# Mutations in a minibinder against a SnoaL-like protein

The surface covered by the binder lay on a SnoaL-like domain-containing protein from Bacillales. It spanned helices, strands and the adjoining loops, and presented a mixture of aromatic, aliphatic and charged side chains.

Target sequence: MLKKDVAVSLSIGKFDEAHSYLSEDVKWNIVNDRVLNGFDKVEEYFKPISKYFDSVTTNFSVDEVIETEEKVVIVGTAVFYKNDEKINIIEACDVYFFDGNKVVELKSYCIPLDKEKWEDF

Starting binder, 80 residues: GESPLERAERLARRAANDDSPEAAVELWELFDRLEDSGELERIRNSPRFRRIERLVRRLPRFFRMFFYPFFSDYFLSFFQ

In silico complex, binder last:
Amino acid sequence: MLKKDVAVSLSIGKFDEAHSYLSEDVKWNIVNDRVLNGFDKVEEYFKPISKYFDSVTTNFSVDEVIETEEKVVIVGTAVFYKNDEKINIIEACDVYFFDGNKVVELKSYCIPLDKEKWEDF
Amino acid sequence: GESPLERAERLARRAANDDSPEAAVELWELFDRLEDSGELERIRNSPRFRRIERLVRRLPRFFRMFFYPFFSDYFLSFFQ
């Protein structure tokens, strides 16, 4: 897979297809929350999140993909639906750091939008 | 057996006190079922539900943002 394909897959919650591209010593910095160190710890958090994404109807918009030689930045918007009604909207920026074809660090900025702003989506 | 609300409190305690991602997902799945059945609305004002809400507020922020549909004031407090 291309680096940007790995990054998009992880950002939209398709962990099963992309997890093999995470290094054993990967670090996940969830900004303003915590830092998770190592594949096992990252997987421990990523798998429940992916299951949540599969359990609701999710519309992921990838707004920007910025790629350098060793980094991919995904800027996106996730709209979550249940019974055809919006239940959550999250704006996200995920920065993926690569060493070769493996992700060695992920830095996530996740911002849930106030409900008054949901009418724009 | 254990009532759904008793189970929810047990899962919330494990998720918050033991830092258990698995318990957080189980709690989320349980709340999803209670919402679908209409039971969540009936219990929303109970003292046990308020205890569960306080426990959920202690979860890592990343998990808390997925619970906001179940708590009417919950969304506004996640990042305030």

All structures and effects on binding were computed from modelled interfaces, and none was measured. Each design was made by mutating the best binder so far, the incumbent, and was compared with it.

## Binder helices 2 and 5

In design 1, which carried E29->W in helix 2 and F63->Y in helix 5, the binder was predicted to bind the target less readily. Neither this variant nor the starting binder could be placed reliably on the target, so contacts offered no explanation, and the two mutations could not be judged separately. Both were dropped.

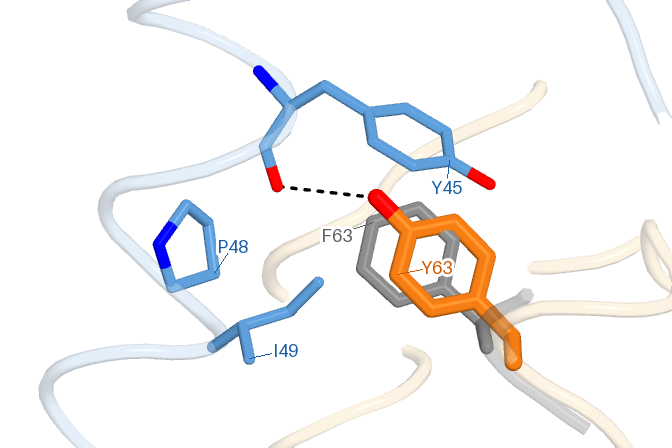
The F63->Y site with target Y45, P48 and I49, showing the old side chain in gray, the new one in orange and target residues in blue. Only one of the repeated predictions is pictured each time, with dashes for its possible hydrogen bonds; the description keeps to bonds found in a majority of the models.

Predicted engagement of the target by design 2, the R61->I variant, intensified greatly. A well-defined complex emerged, in which I61 of helix 5 lay against target D33, C110 and P112 and hydrogen-bonded to D33 through its backbone. A compact, branched hydrophobe probably suited this partly nonpolar site better than a long, charged arginine. This design became the incumbent.

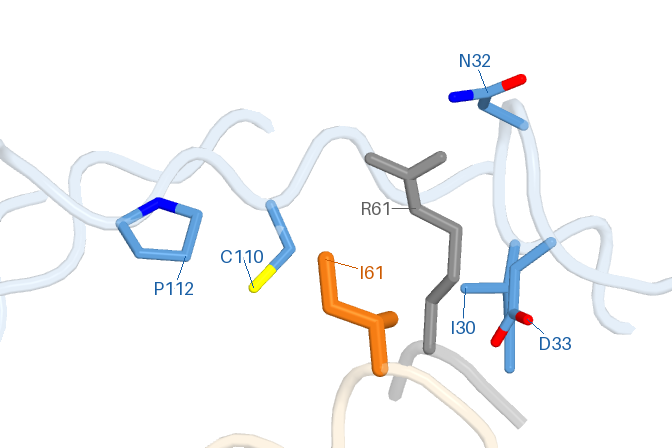
R61->I with target I30, N32, D33, C110 and P112.

## The target helix bearing Y45 and its surroundings

As a result of F63->Y in design 3, computed affinity fell sharply. Binder F63 had rested on target Y45, P48 and I49. The tyrosine hydrogen-bonded to the backbone of Y45 but left I49, while binder D19 lost its links to target K41 and Y45. Accommodating a hydroxyl on this largely nonpolar patch appeared to cost more than the new bond returned, and F63 was retained.

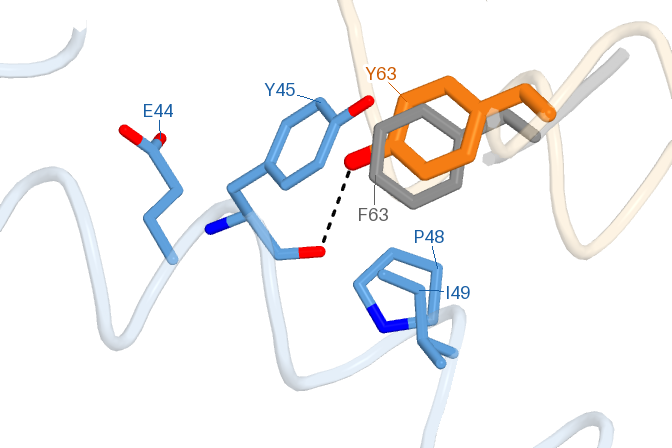
F63->Y with target E44, Y45, P48 and I49.

With E29->W alone, design 4 was expected to bind much less readily. Binder E29 had formed a salt bridge with target K51, whereas tryptophan merely leaned against the lysine, and binder V25 lost touch with it. Charge pairing seemed more valuable here than added bulk, and the glutamate stayed.

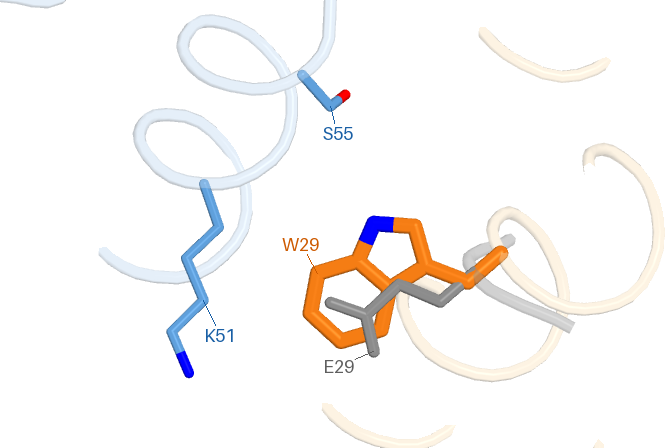
E29->W with target K51 and S55.

Modelled engagement by design 5, the F63->E variant, waned markedly. Where the phenyl ring had covered target Y45, P48 and I49, glutamate only grazed Y45, and binder D19 again lost K41 and Y45. A carboxylate was presumably a poor substitute on a hydrophobic surface, and the mutation was discarded.

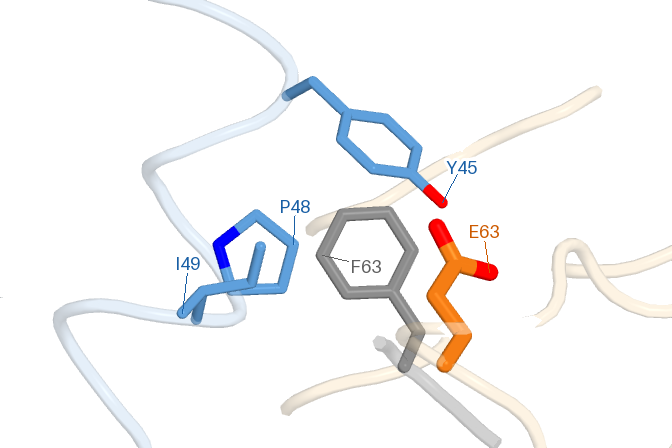
F63->E with target Y45, P48 and I49.

## Helix 5 and the loop preceding it

After P69->F in design 6, predicted affinity held about level. Binder P69 had touched target I87. Phenylalanine kept that contact and reached E85, while binder Y68 gained a hydrogen bond to the backbone of target K115. The wider footprint brought no evident benefit, so the incumbent stood.

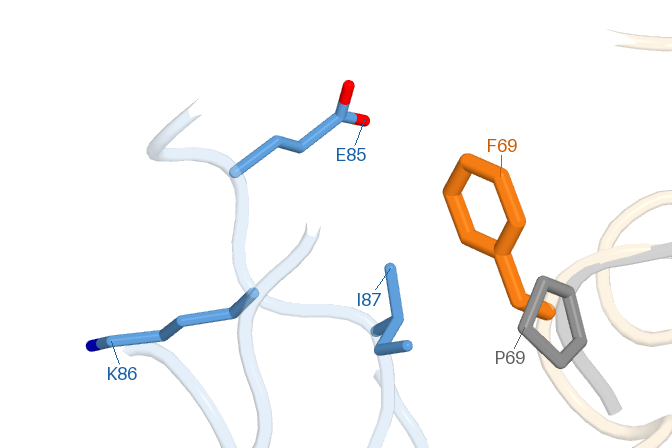
P69->F with target E85, K86 and I87.

Bearing F66->M, design 7 was predicted to bind more readily. Both side chains lay against target Y52, and the salt bridge from binder D19 to target K41 disappeared, so the contacts did not account for the gain. The flexible methionine may have fitted against the tyrosine more easily than a rigid ring. This design became the incumbent, carrying I61 and M66.

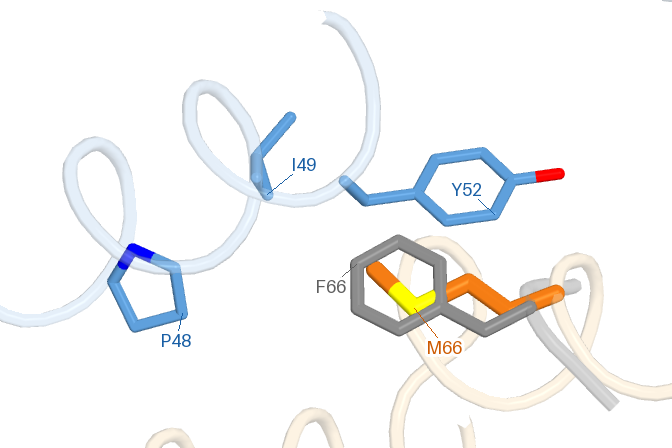
F66->M with target P48, I49 and Y52.

Computed engagement waned steeply when design 8 introduced F63->Y into this background. The tyrosine again hydrogen-bonded to the backbone of target Y45, this time keeping I49 but giving up P48. Binder W28 also lost target V56, and binder I61 lost P112. In both backgrounds the hydroxyl thus appeared to disturb the packing that phenylalanine provided, and it was again rejected.

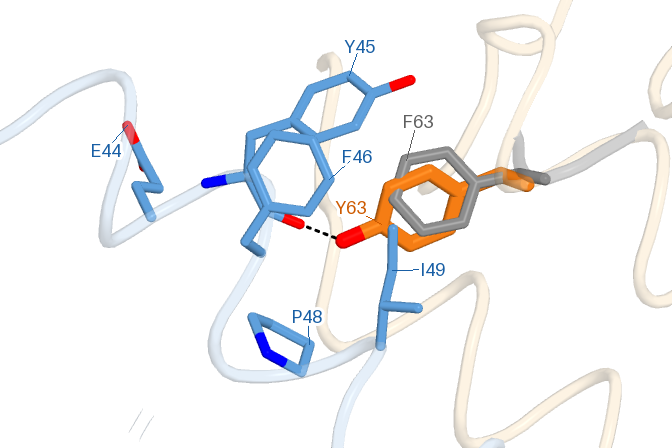
F63->Y with target E44, Y45, F46, P48 and I49.

As a result of P60->L in design 9, expected affinity dropped heavily. Binder P60, in the loop just before helix 5, had nestled against target R34 and Y45, but the leucine variant had no reliable placement. Proline restricts the backbone and may have held the following hydrophobic residues in position. It was kept.

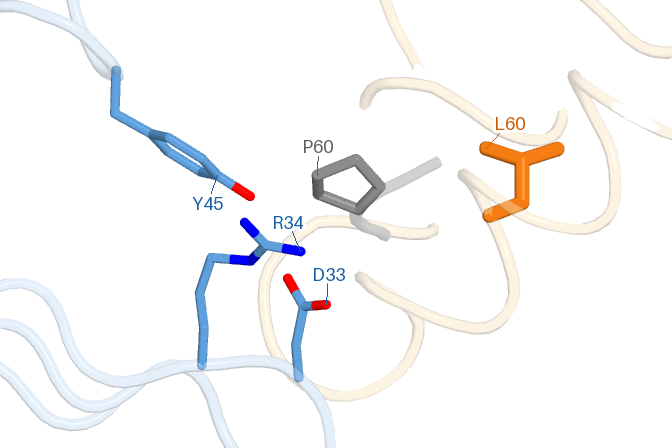
P60->L, overlaid on the incumbent's pose, with target D33, R34 and Y45.

Given F63->M, design 10 was modelled as binding less readily. Methionine retained target I49 but left Y45 and P48. Gains elsewhere, including the restored salt bridge from binder D19 to target K41, did not compensate. The loss was milder than with tyrosine or glutamate, suggesting that nonpolar character helped but that the phenyl ring's shape also mattered. The incumbent was unchanged.

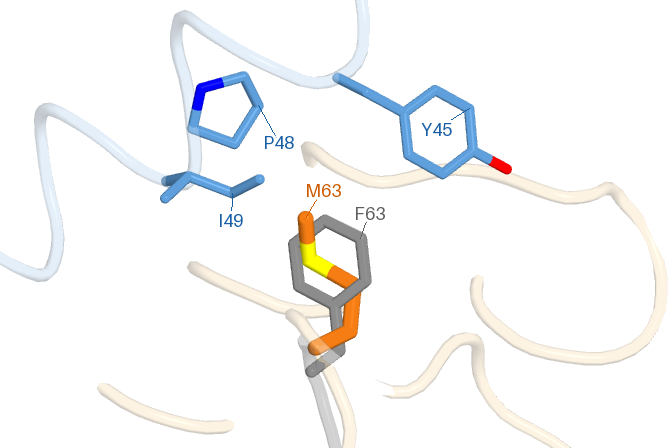
F63->M with target Y45, P48 and I49.

Predicted engagement by design 11, which combined P60->L and M66->K, waned severely. With no dependable pose, there were no contacts to set against those of binder P60 on target R34 and Y45, or of binder M66 on Y52. The leucine alone had already had this effect, so the lysine's contribution remained unknown. Neither mutation was kept.

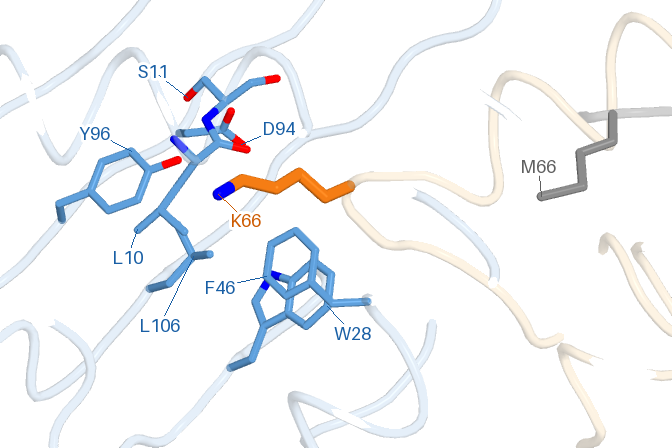
M66->K, overlaid on the incumbent's pose, with target L10, S11, W28, F46, D94, Y96 and L106.

## The target patch around Y52

Following W28->L in binder helix 2, the computed affinity of design 12 decreased greatly. The tryptophan had spanned target Y52, S55 and V56, whereas leucine reached only Y52. The binder shifted, breaking the salt bridges from its D19 to target R34 and from its E29 to K51, although its R64 found target N32 and D33. The broad indole probably helped to seat the whole helix, and it was retained.

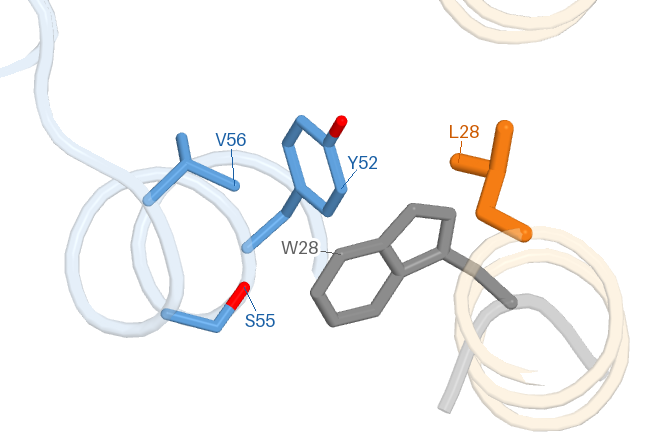
W28->L with target Y52, S55 and V56.

## The target rim from I87 to W118

With P69->L, design 13 was predicted to bind less readily. Leucine kept the proline's contact with target I87 and added K115 and W118, so the decline was not apparent from the contacts. As with phenylalanine, touching more of the target did not help, and proline remained.

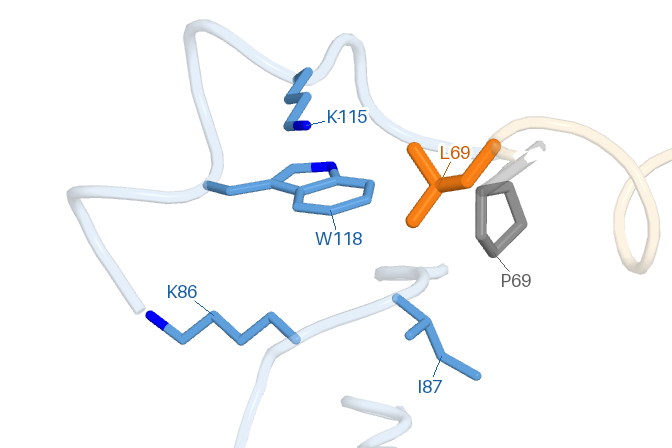
P69->L with target K86, I87, K115 and W118.

Modelled engagement by design 14, carrying Y68->R and F79->W, intensified. Binder Y68 had scarcely reached target N88. Arginine hydrogen-bonded to N88 and the backbone of L113 and lay against W118, as suits a long hydrogen-bond donor that also associates with aromatic rings. In the binder's terminal loop, F79 had touched target P112, but W79 found no lasting partner. Salt bridges also formed from binder R64 to target D33 and from binder D73 to K115. Both mutations entered the incumbent, though this design alone could not apportion the credit.

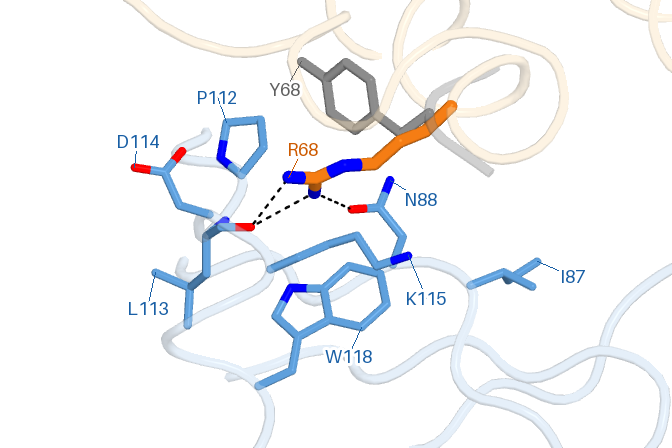
Y68->R with target I87, N88, P112, L113, D114, K115 and W118.

## The edges of the interface

As a result of D32->E in helix 2, the expected affinity of design 15 decreased. Glutamate preserved the aspartate's salt bridge with target K82 and also packed against that lysine, but binder W28 lost target V56. The longer side chain may have nudged the helix out of its preferred position. Aspartate was kept.

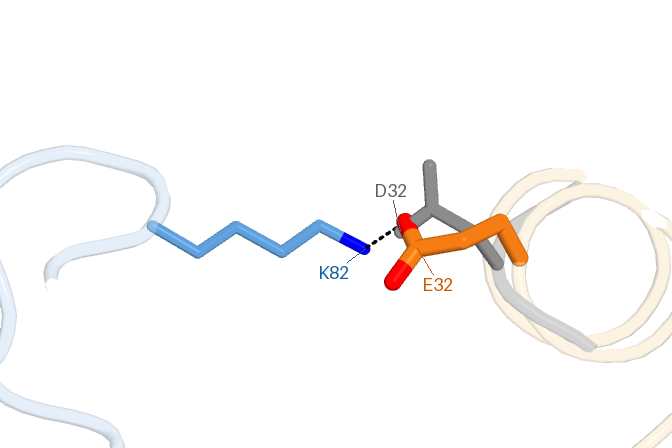
D32->E with target K82.

Carrying the reversion W79->F, design 16 was predicted to bind about as before. Neither aromatic residue stayed in contact with the target. Because this variant retained R68 without the tryptophan, it pointed to Y68->R as the source of the gain in design 14. The incumbent kept W79.

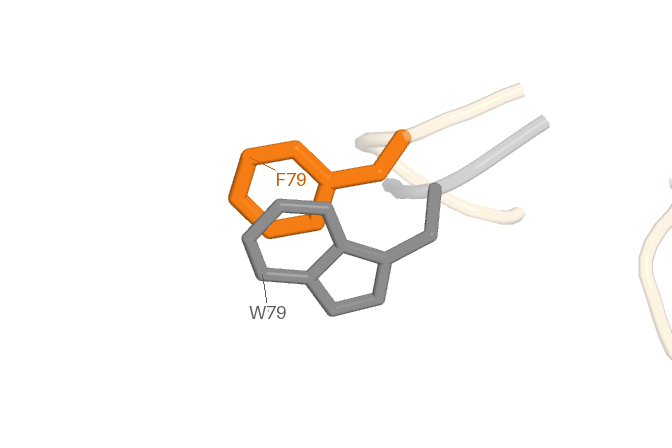
W79->F, with no target residue near enough to be drawn.

Computed engagement by design 17, the P21->H variant, waned. Binder P21, early in helix 2, had fitted against target E44, Y45 and P48. Histidine lost E44, while binder W28 lost target V56 and binder I61 lost C110. The larger, more polar ring probably sat less snugly against the target helix, and it was not adopted.

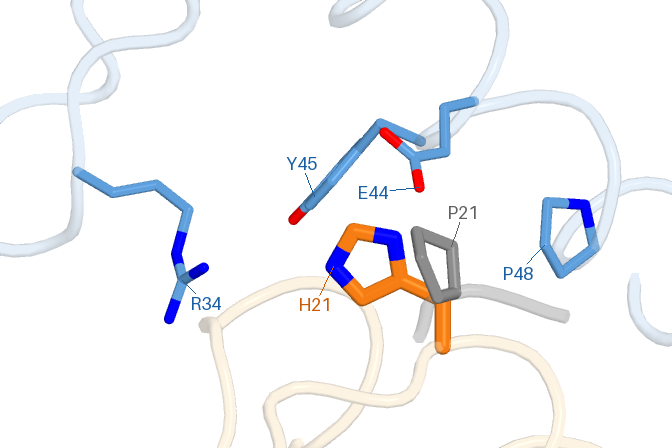
P21->H with target R34, E44, Y45 and P48.

## The complete interface

The best binder overall was design 14, which differed from the start by R61->I, F66->M, Y68->R and F79->W. It was predicted to bind far better than the starting binder, through a confidently modelled interface.

Final binder: GESPLERAERLARRAANDDSPEAAVELWELFDRLEDSGELERIRNSPRFRRIERLVRRLPIFFRMMFRPFFSDYFLSFWQ

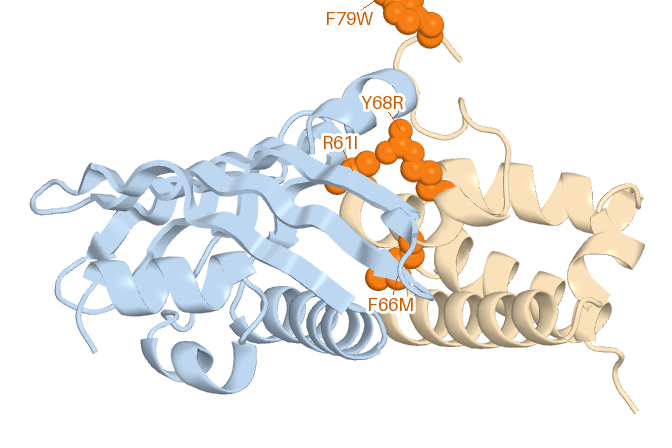
The final complex, with the target in pale blue, the binder in pale orange and side chains differing from the start as orange spheres.

The predictions favored a hydrophobic center on binder helix 5, with isoleucine at 61 against target D33 and C110, phenylalanine at 63 across Y45, P48 and I49, and methionine at 66 on Y52. Binder F62, on target W28, I30, I49 and C110, and binder M65, on F80 and I90, completed this center but were never varied. Around it, the models preferred a broad tryptophan at binder 28 and compact prolines at 21 and 60.

At the rim, they favored arginine at binder 68, reaching target N88, L113 and W118, and acids facing the target's lysines, namely glutamate at 29 for K51 and the shorter aspartate at 32 for K82. They disfavored polar groups at 63, leucine at 28 or 60, and bulk in place of charge at 29. Larger side chains at binder 69 or 79 offered no predicted advantage, and extra contacts alone were a poor guide to improvement.